Q: What is the most distinctive feature of this target site?

A: An aspartate. It sits on a helix among lysines and greasy side chains, so a binder has to satisfy one acidic group while covering an oily surface. The target is a RelE/ParE-family toxin from a Bacteroidota bacterium, and the binder is a nanobody. Every structure here, and every verdict on a mutation, is computed by a model that predicts structures; nothing is measured.

Q: These are the two starting sequences, with residues counted straight along each chain rather than by an antibody scheme.
Target: MELFEIEFLPEALEYLNEIPVKAKDKILFNMAMAKSRKDPKLFKPLQDGIWYFRTQHFGIHYRIFAFCDKTNKIETLVIATHGIIKKSDKPEKSEILRAKAIKDKYFESKK
Starting nanobody: QVQLQESGGGLVQAGGSLRLSCAASGNISSLDSMGWYRQAPGKEREFVAAIFQSGLLLYADSVKGRFTISRDNAKNTVYLQMNSLKPEDTAVYYCASFTNQYWGQGTQVTVSS

Predicted complex (target, then binder):
Amino acid sequence: MELFEIEFLPEALEYLNEIPVKAKDKILFNMAMAKSRKDPKLFKPLQDGIWYFRTQHFGIHYRIFAFCDKTNKIETLVIATHGIIKKSDKPEKSEILRAKAIKDKYFESKK
Amino acid sequence: QVQLQESGGGLVQAGGSLRLSCAASGNISSLDSMGWYRQAPGKEREFVAAIFQSGLLLYADSVKGRFTISRDNAKNTVYLQMNSLKPEDTAVYYCASFTNQYWGQGTQVTVSS
């Protein structure tokens, strides 16, 4: 049973197509694993309703930012907004603000 | 544009085997991966298996050990070998990209008891 479905916004897809294919595949693999079980090593909340998917591949730390859309009573959608390479354990405030802006725009378009 | 075409579905007795094929055509360089989903009547679509561009494989727990996904890059075709089939495997099987950008029309698999 899957915990949520994932939708990819255009910026997230663009990022995935810009990075090396082996890194992309590992990110997608880990995102699929996160749909099957709760694992904070794979999918972790941050702040202001922003989450990220975590992947390490050959010493490089990838983050795919996301938020949850629970407006569908049947299932949770996780909306992937964009990706970065992270050099530390703490997410940068600017990337959280970027994801929040995308989240706000997404929900505004649903009104 | 990528087109995905499934084939190989049919009727089989429980314990039997089928091999599904999914041929990709068009701008196939835009595919992130290929995989299989299935939908039984009255149920939500569920993930079955995927093969990523690097060769990584992922299976749903319900099919692990019974189904094998593989590909033939020369033919741009992904296969799903389904062994030890159960009535619970009865569904329409869809070939799709993992990011859900492209979907096939589906092929019916019916497993009789």
Which residues meet in the starting model?

A: The aspartate is the target's Asp25. The binder's Ser54, in CDR2, hydrogen-bonds to it through both backbone and side chain, and the backbone of neighbouring Gln53 bonds to it too. Around that point, the binder's Phe52, Leu56 and Leu58 cover the target's Leu28, Phe29 and Ala32. From CDR3, Phe98 and Thr99 reach Leu28, with Thr99 also touching Phe8 and Leu13. Asp32 in CDR1 lies against Lys24. One awkward spot is the binder's framework Glu44, which sits near the target's Glu75, a like charge.

Q: The first trial puts histidine in place of Phe52, in CDR2. What happens?

A: The mutation is predicted to impair binding, so the starting design remains the parent sequence. Phe52 lies against the target's Asp25, Leu28 and Phe29. With histidine, the model no longer settles on a reliable placement, so there are no new contacts to read. A likely reason is that histidine is smaller and more polar than phenylalanine, a poorer match for Leu28 and Phe29.

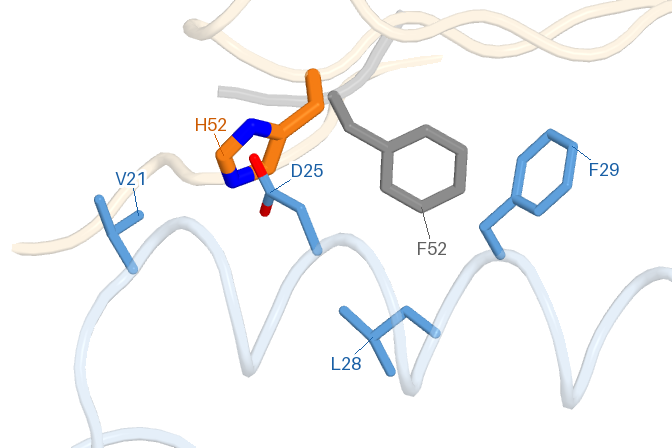
Histidine in place of Phe52 (new side chain orange, old one gray), laid onto the earlier pose, with the target's Val21, Asp25, Leu28 and Phe29 in blue. Dashes in these pictures mark polar contacts in a single prediction; the description keeps to bonds found in a majority of the models.

Q: The next trial has asparagine in place of Ser54, the CDR2 residue that bonds to Asp25. Both side chains are polar. How does it fare?

A: A large predicted loss follows, and the parent sequence is unchanged. Ser54 holds the target's Asp25 with two hydrogen bonds, and the asparagine version has no dependable pose in which to look for replacements. Asparagine can also hydrogen-bond, so polarity alone doesn't seem to be enough; its larger size may be the problem.

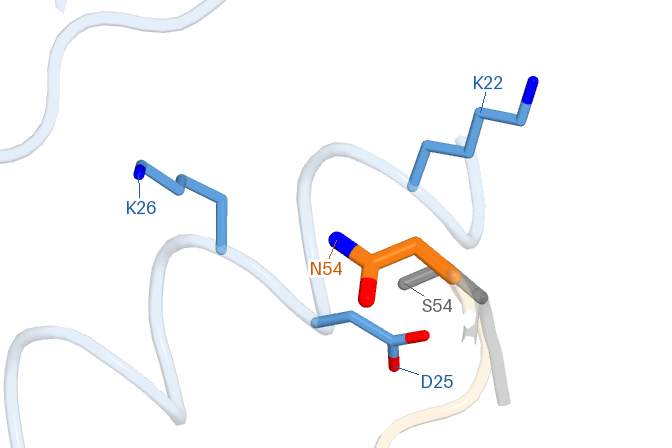
Asparagine in place of Ser54, laid onto the earlier pose, with the target's Lys22, Asp25 and Lys26.

Q: Now two mutations arrive together: tryptophan in place of Asp32 in CDR1, and histidine in place of Gln53 in CDR2. What does the pair do?

A: Together they are predicted to impair binding severely, and neither is kept. Asp32 rests on the target's Lys24 and Leu28, while Gln53 touches Val21 and bonds to Asp25 through its backbone. The modelled interface becomes unreliable at both positions. Replacing Asp32 removes a negative charge beside a lysine, which may contribute, but this trial can't divide the blame.

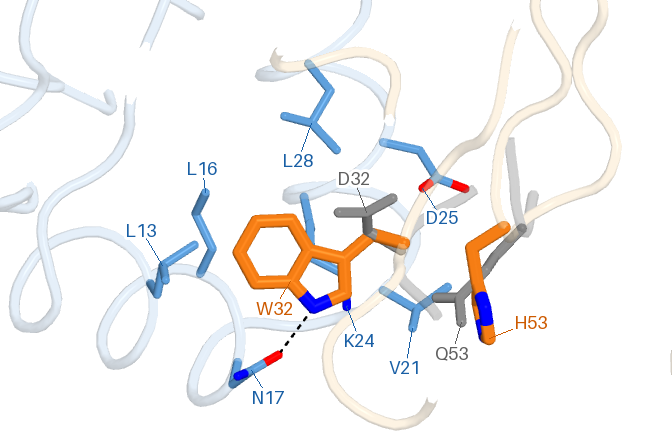
Tryptophan in place of Asp32 and histidine in place of Gln53, with the target's Leu13, Leu16, Asn17, Val21, Lys24, Asp25 and Leu28.

Q: Another pair: alanine in place of Ser33 in CDR1, and methionine in place of Leu58 in CDR2. What is the verdict?

A: The pair is predicted to improve binding, and both mutations enter the parent sequence. Residue 33 has no steady contact with the target before or after. Leu58 covers the target's Phe29 and Ala32; Met58 keeps both and adds Met33. That extra greasy contact may help, though the gain belongs to the pair, since neither mutation is tried alone.

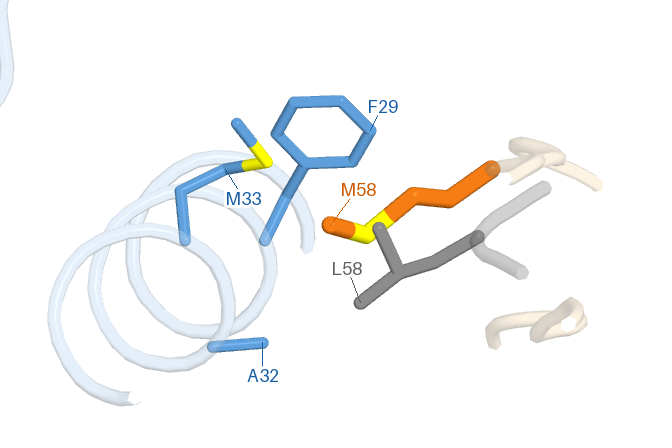
Methionine in place of Leu58, with the target's Phe29, Ala32 and Met33.

Q: The new parent sequence still has Ser54. This trial places arginine there, a positive charge facing the target's Asp25. Does it hold?

A: No: the predicted loss is large, and Ser54 stays. The serine's backbone and side-chain bonds to Asp25 can't be traced in the new model, which offers no trustworthy placement. Opposite charge evidently doesn't rescue the mutation in the prediction. Arginine is far bulkier than serine, and that is the simpler inference.

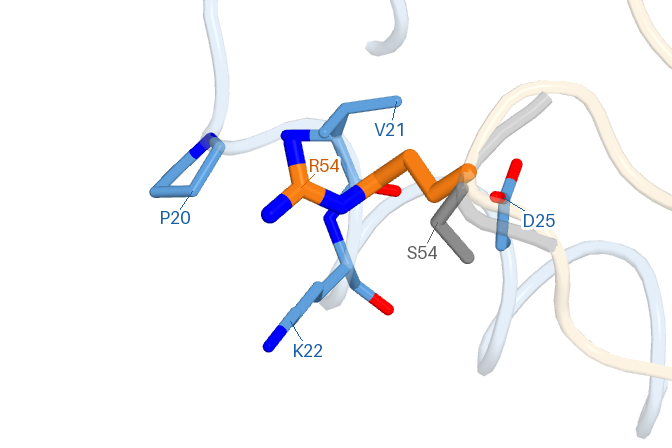
Arginine in place of Ser54, laid onto the earlier pose, with the target's Pro20, Val21, Lys22 and Asp25.

Q: Here histidine takes the place of Ser54 while valine takes the place of Met58. How does this double change come out?

A: Binding is predicted to be much weaker, and the parent sequence keeps both residues. Before the change, Ser54 bonds to the target's Asp25 and Met58 covers Phe29, Ala32 and Met33. Afterwards neither position has a contact the model can vouch for. Histidine is larger than serine and valine is shorter than methionine, so either could hurt; the trial doesn't separate them.

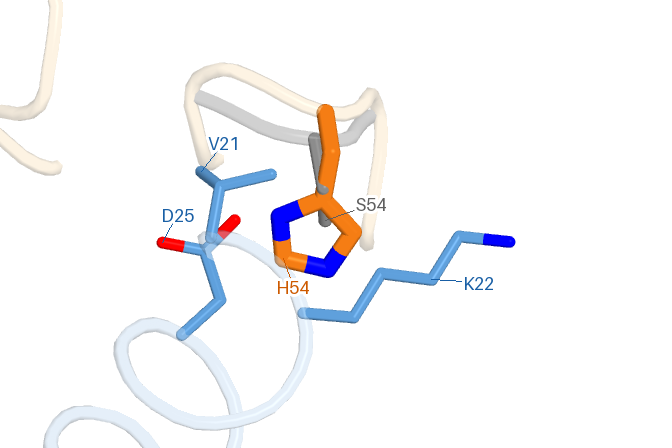
Histidine in place of Ser54, laid onto the earlier pose, with the target's Val21, Lys22 and Asp25.

Q: Moving to CDR3, the next trial has glutamate in place of Gln101. The two are nearly the same size. What changes?

A: A large predicted loss again, with no change to the parent sequence. In that parent, the side chain of Gln101 hydrogen-bonds to the backbone of the target's Ile6. The glutamate version has no secure pose. Since size barely differs, the added negative charge is the likely culprit, perhaps because the target's Glu5 is nearby.

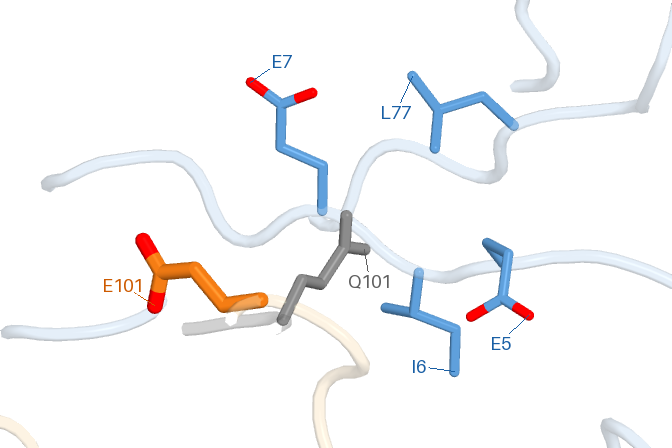
Glutamate in place of Gln101, laid onto the earlier pose, with the target's Glu5, Ile6, Glu7 and Leu77.

Q: Back in CDR2, alanine goes in place of Leu56, which lies on the target's Phe29. What does the smaller side chain do?

A: It is predicted to improve binding, and Ala56 joins the parent sequence. The contact with Phe29 survives the trimming, so a small greasy residue appears to be enough here. Elsewhere, the binder's Glu44 gains contact with the target's Ile74, while Phe52 loses Asp25 and Gln53 loses a hydrogen bond to Lys24. That mixed exchange doesn't clearly account for the gain.

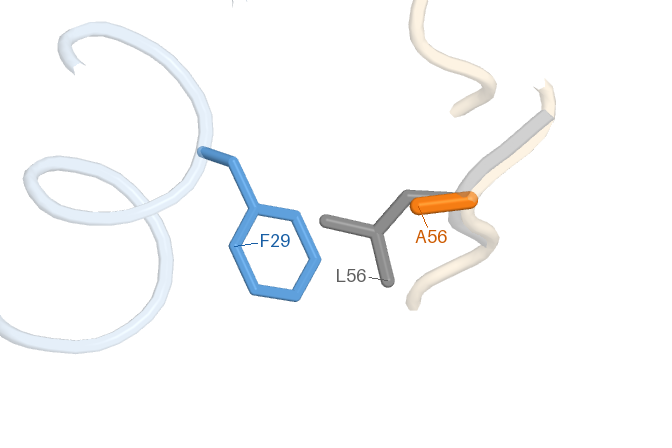
Alanine in place of Leu56, with the old binder laid onto the new pose and the target's Phe29.

Q: The following trial combines leucine in place of Ser54 with phenylalanine in place of Thr99 in CDR3. Does the parent sequence change?

A: It doesn't, because the combination carries a large predicted loss. Ser54 makes its two bonds to the target's Asp25, and Thr99 sits on Phe8 and Leu13. Neither replacement has a position the model supports. Leucine can't offer a side-chain hydrogen bond to Asp25, and phenylalanine is much bigger than threonine; both are plausible causes, and they remain entangled.

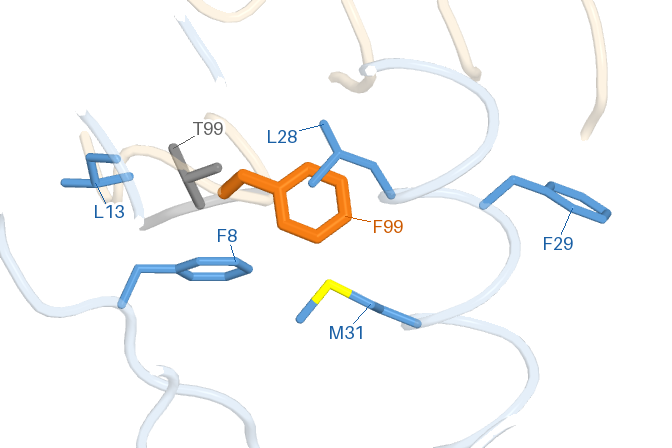
Phenylalanine in place of Thr99, laid onto the earlier pose, with the target's Phe8, Leu13, Leu28, Phe29 and Met31.

Q: Next is aspartate in place of Asn100, also in CDR3. What is predicted?

A: Much poorer binding, so Asn100 remains. Its side chain hydrogen-bonds to the backbone of the target's Ile6, and no dependable equivalent appears with aspartate. The two residues are similar in size, which points to the new negative charge as the probable difference.

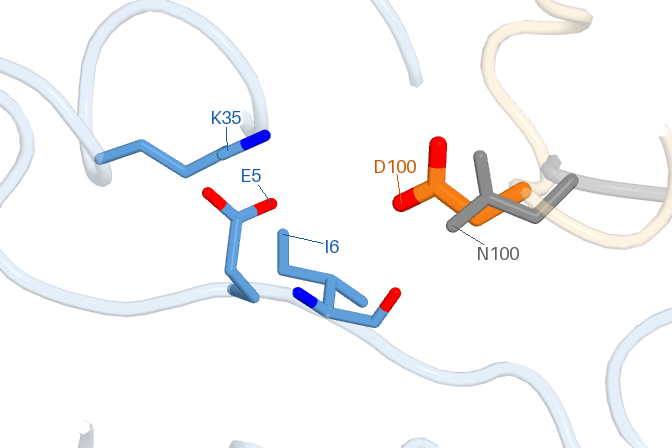
Aspartate in place of Asn100, with the target's Glu5, Ile6 and Lys35.

Q: The same position then receives leucine in place of Asn100. How does a greasy side chain do?

A: The mutation is predicted to impair binding, though less drastically than aspartate, and it is not carried forward. This time the pose can be read: Leu100 only grazes Ile6, where Asn100 forms a hydrogen bond to that residue's backbone. Leucine's side chain can't make such a bond, which fits the loss.

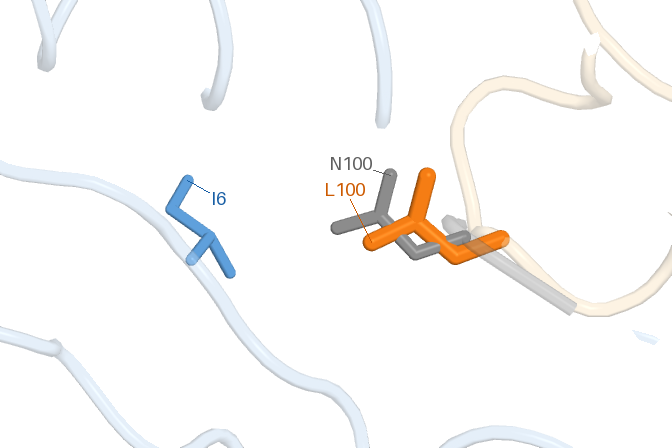
Leucine in place of Asn100, with the target's Ile6.

Q: Threonine in place of Leu57 is the next trial, in CDR2. Does it matter?

A: Hardly: predicted binding is about the same, and the parent sequence keeps Leu57. The leucine has only a marginal contact with the target's Phe29, and the threonine has no steady one. A side chain that contributes so little can plausibly be exchanged at little cost.

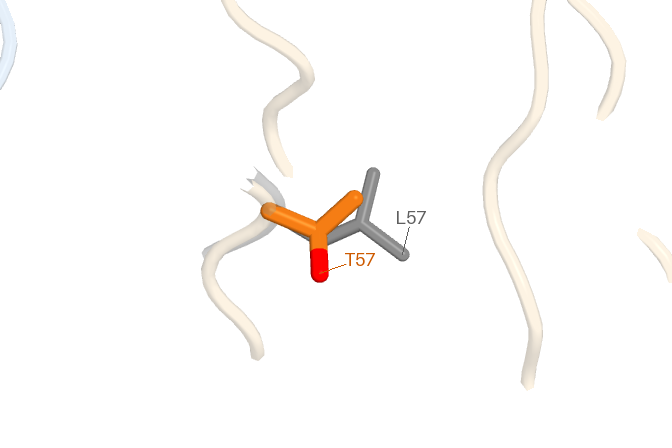
Threonine in place of Leu57, with no target residue close enough to be drawn.

Q: Isoleucine now goes in place of Gln53, whose backbone bonds to the target's Asp25. What follows?

A: A large predicted loss, and the mutation is dropped. Gln53 also lies against Asp25, and with isoleucine no contact there is reliable. The bond comes from the backbone, which any residue retains in principle, so its loss isn't explained simply by the new side chain. Isoleucine is greasy beside an acid, which may be part of the answer.

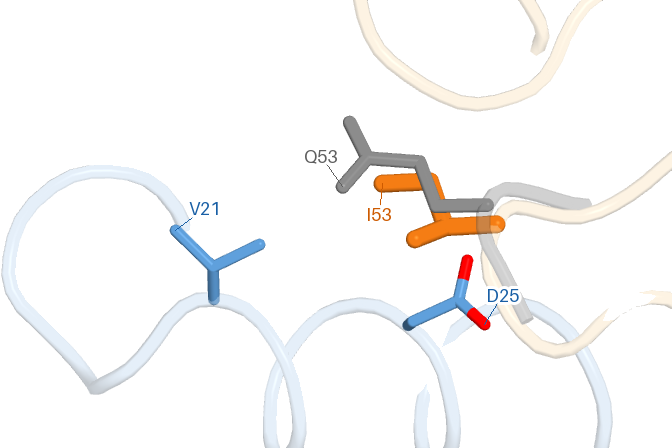
Isoleucine in place of Gln53, laid onto the earlier pose, with the target's Val21 and Asp25.

Q: Phe52 comes up again, this time with valine in its place. Is a smaller greasy residue acceptable?

A: Apparently not: binding is predicted to suffer badly, and Phe52 stays. In the current parent it covers the target's Leu28, Phe29 and Ala32, and valine yields no settled pose. Valine is greasy but much smaller, so the loss of the big ring is the likely problem, consistent with the earlier histidine result.

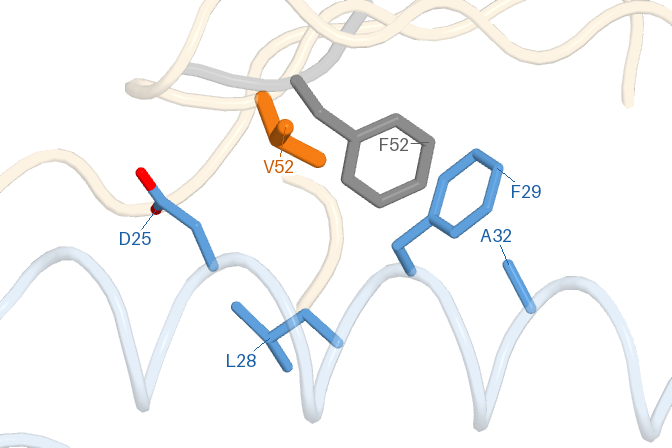
Valine in place of Phe52, with the target's Asp25, Leu28, Phe29 and Ala32.

Q: At another aromatic position, in CDR3, methionine goes in place of Phe98. What is the outcome?

A: This one is a predicted gain, and Met98 becomes part of the parent sequence. Oddly, the contacts thin out. Phe98 covers the target's Phe8, Leu28, Met31 and Ala32, whereas Met98 lightly touches only Phe8 and Ala32. The listed contacts therefore don't explain the improvement.

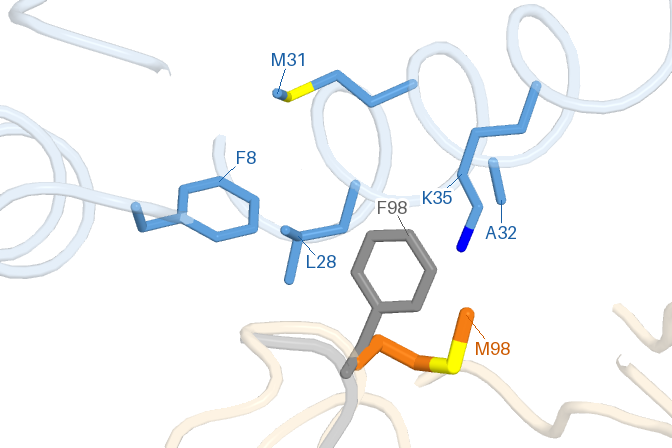
Methionine in place of Phe98, with the target's Phe8, Leu28, Met31, Ala32 and Lys35.

Q: Glycine is then tried in place of Asn100. What happens without a side chain?

A: Binding is predicted to fall sharply, leaving the parent sequence as it is. Glycine has nothing with which to replace the side-chain bond to the backbone of the target's Ile6, and the model finds no firm pose. That missing bond is a reasonable cause, but leucine lacks it too and loses less, so it isn't the whole story.

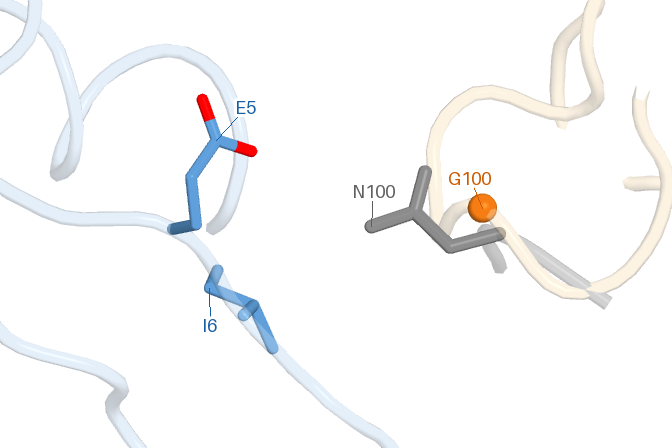
Glycine in place of Asn100, laid onto the earlier pose, with the target's Glu5 and Ile6.

Q: The next trial sets arginine in place of Gln53, beside the acidic Asp25. Does the charge help?

A: Not in the prediction, which shows a large loss; Gln53 is retained. It lies against Asp25 and bonds to it through its backbone, and neither contact can be confirmed with arginine. Opposite charges should attract, so the contacts don't explain this result.

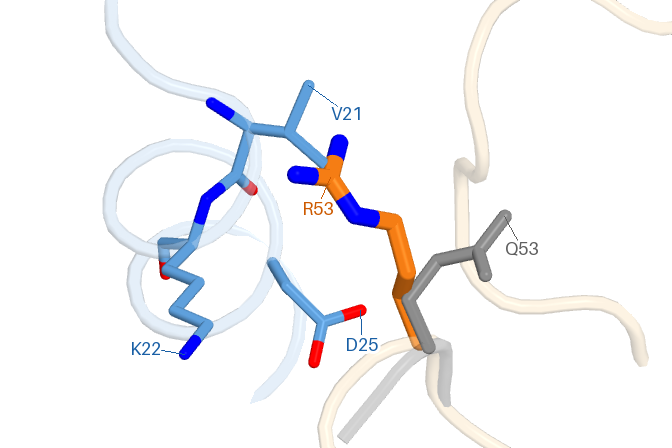
Arginine in place of Gln53, laid onto the earlier pose, with the target's Val21, Lys22 and Asp25.

Q: Alanine in place of Thr99 trims a CDR3 residue that touches the target's Phe8, Leu13 and Leu28. How does that turn out?

A: It is predicted to impair binding heavily, and Thr99 is kept. None of its three contacts can be relied on in the alanine model. Alanine is smaller and has no hydroxyl, so lost surface against those greasy residues is a fair inference.

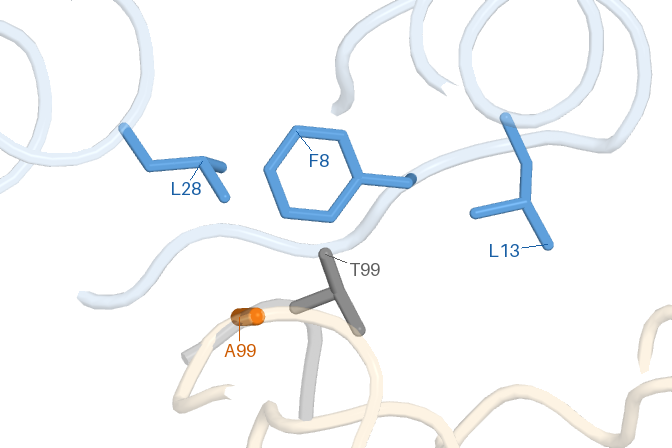
Alanine in place of Thr99, with the target's Phe8, Leu13 and Leu28.

Q: Which sequence is the best overall?

A: It is the parent sequence after methionine replaces Phe98. It carries Ala33, Ala56, Met58 and Met98, and its predicted improvement over the start is large, although the modelled interface is only moderately confident.
Best design: QVQLQESGGGLVQAGGSLRLSCAASGNISSLDAMGWYRQAPGKEREFVAAIFQSGALMYADSVKGRFTISRDNAKNTVYLQMNSLKPEDTAVYYCASMTNQYWGQGTQVTVSS

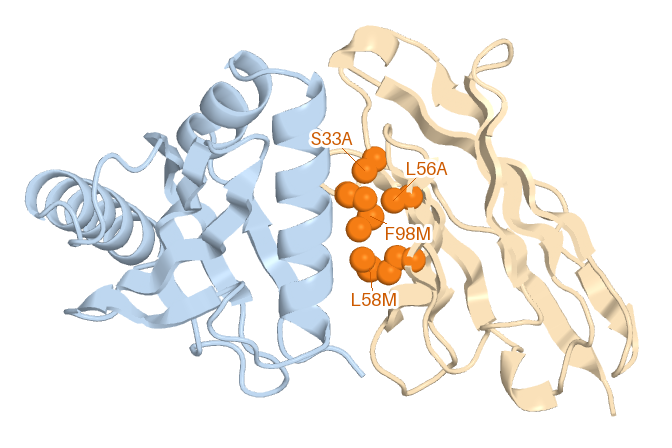
The whole final complex, with the target pale blue, the binder pale orange, and the side chains that differ from the start as orange spheres.

Q: What, then, does this target want from a binder?

A: The predictions favor a small serine at 54, bonded to the target's Asp25. Asparagine and arginine fail there alone, and histidine and leucine fail in company. Gln53 beside it is best left alone: isoleucine and arginine both lose heavily, as does histidine paired with another mutation. Position 52 needs a large greasy ring over Leu28 and Phe29.

Not every greasy position wants bulk. Alanine suffices at 56, and methionine is favored at 98 for reasons the contacts don't show. Methionine at 58 reaches Phe29, Ala32 and Met33, but its benefit is shared with Ala33. Position 57 tolerates change.

In CDR3, Thr99 suits the pocket of Phe8, Leu13 and Leu28; alanine fails, and phenylalanine fails alongside a second mutation. Asn100 should keep its uncharged, polar side chain for the backbone of Ile6, and Gln101 should stay neutral. Avoid adding negative charge at either. Asp32 forms a modelled salt bridge with Lys24 and is worth keeping, though its replacement is tested only in a pair. Glu44 still sits near the target's Glu75, an untested weak point.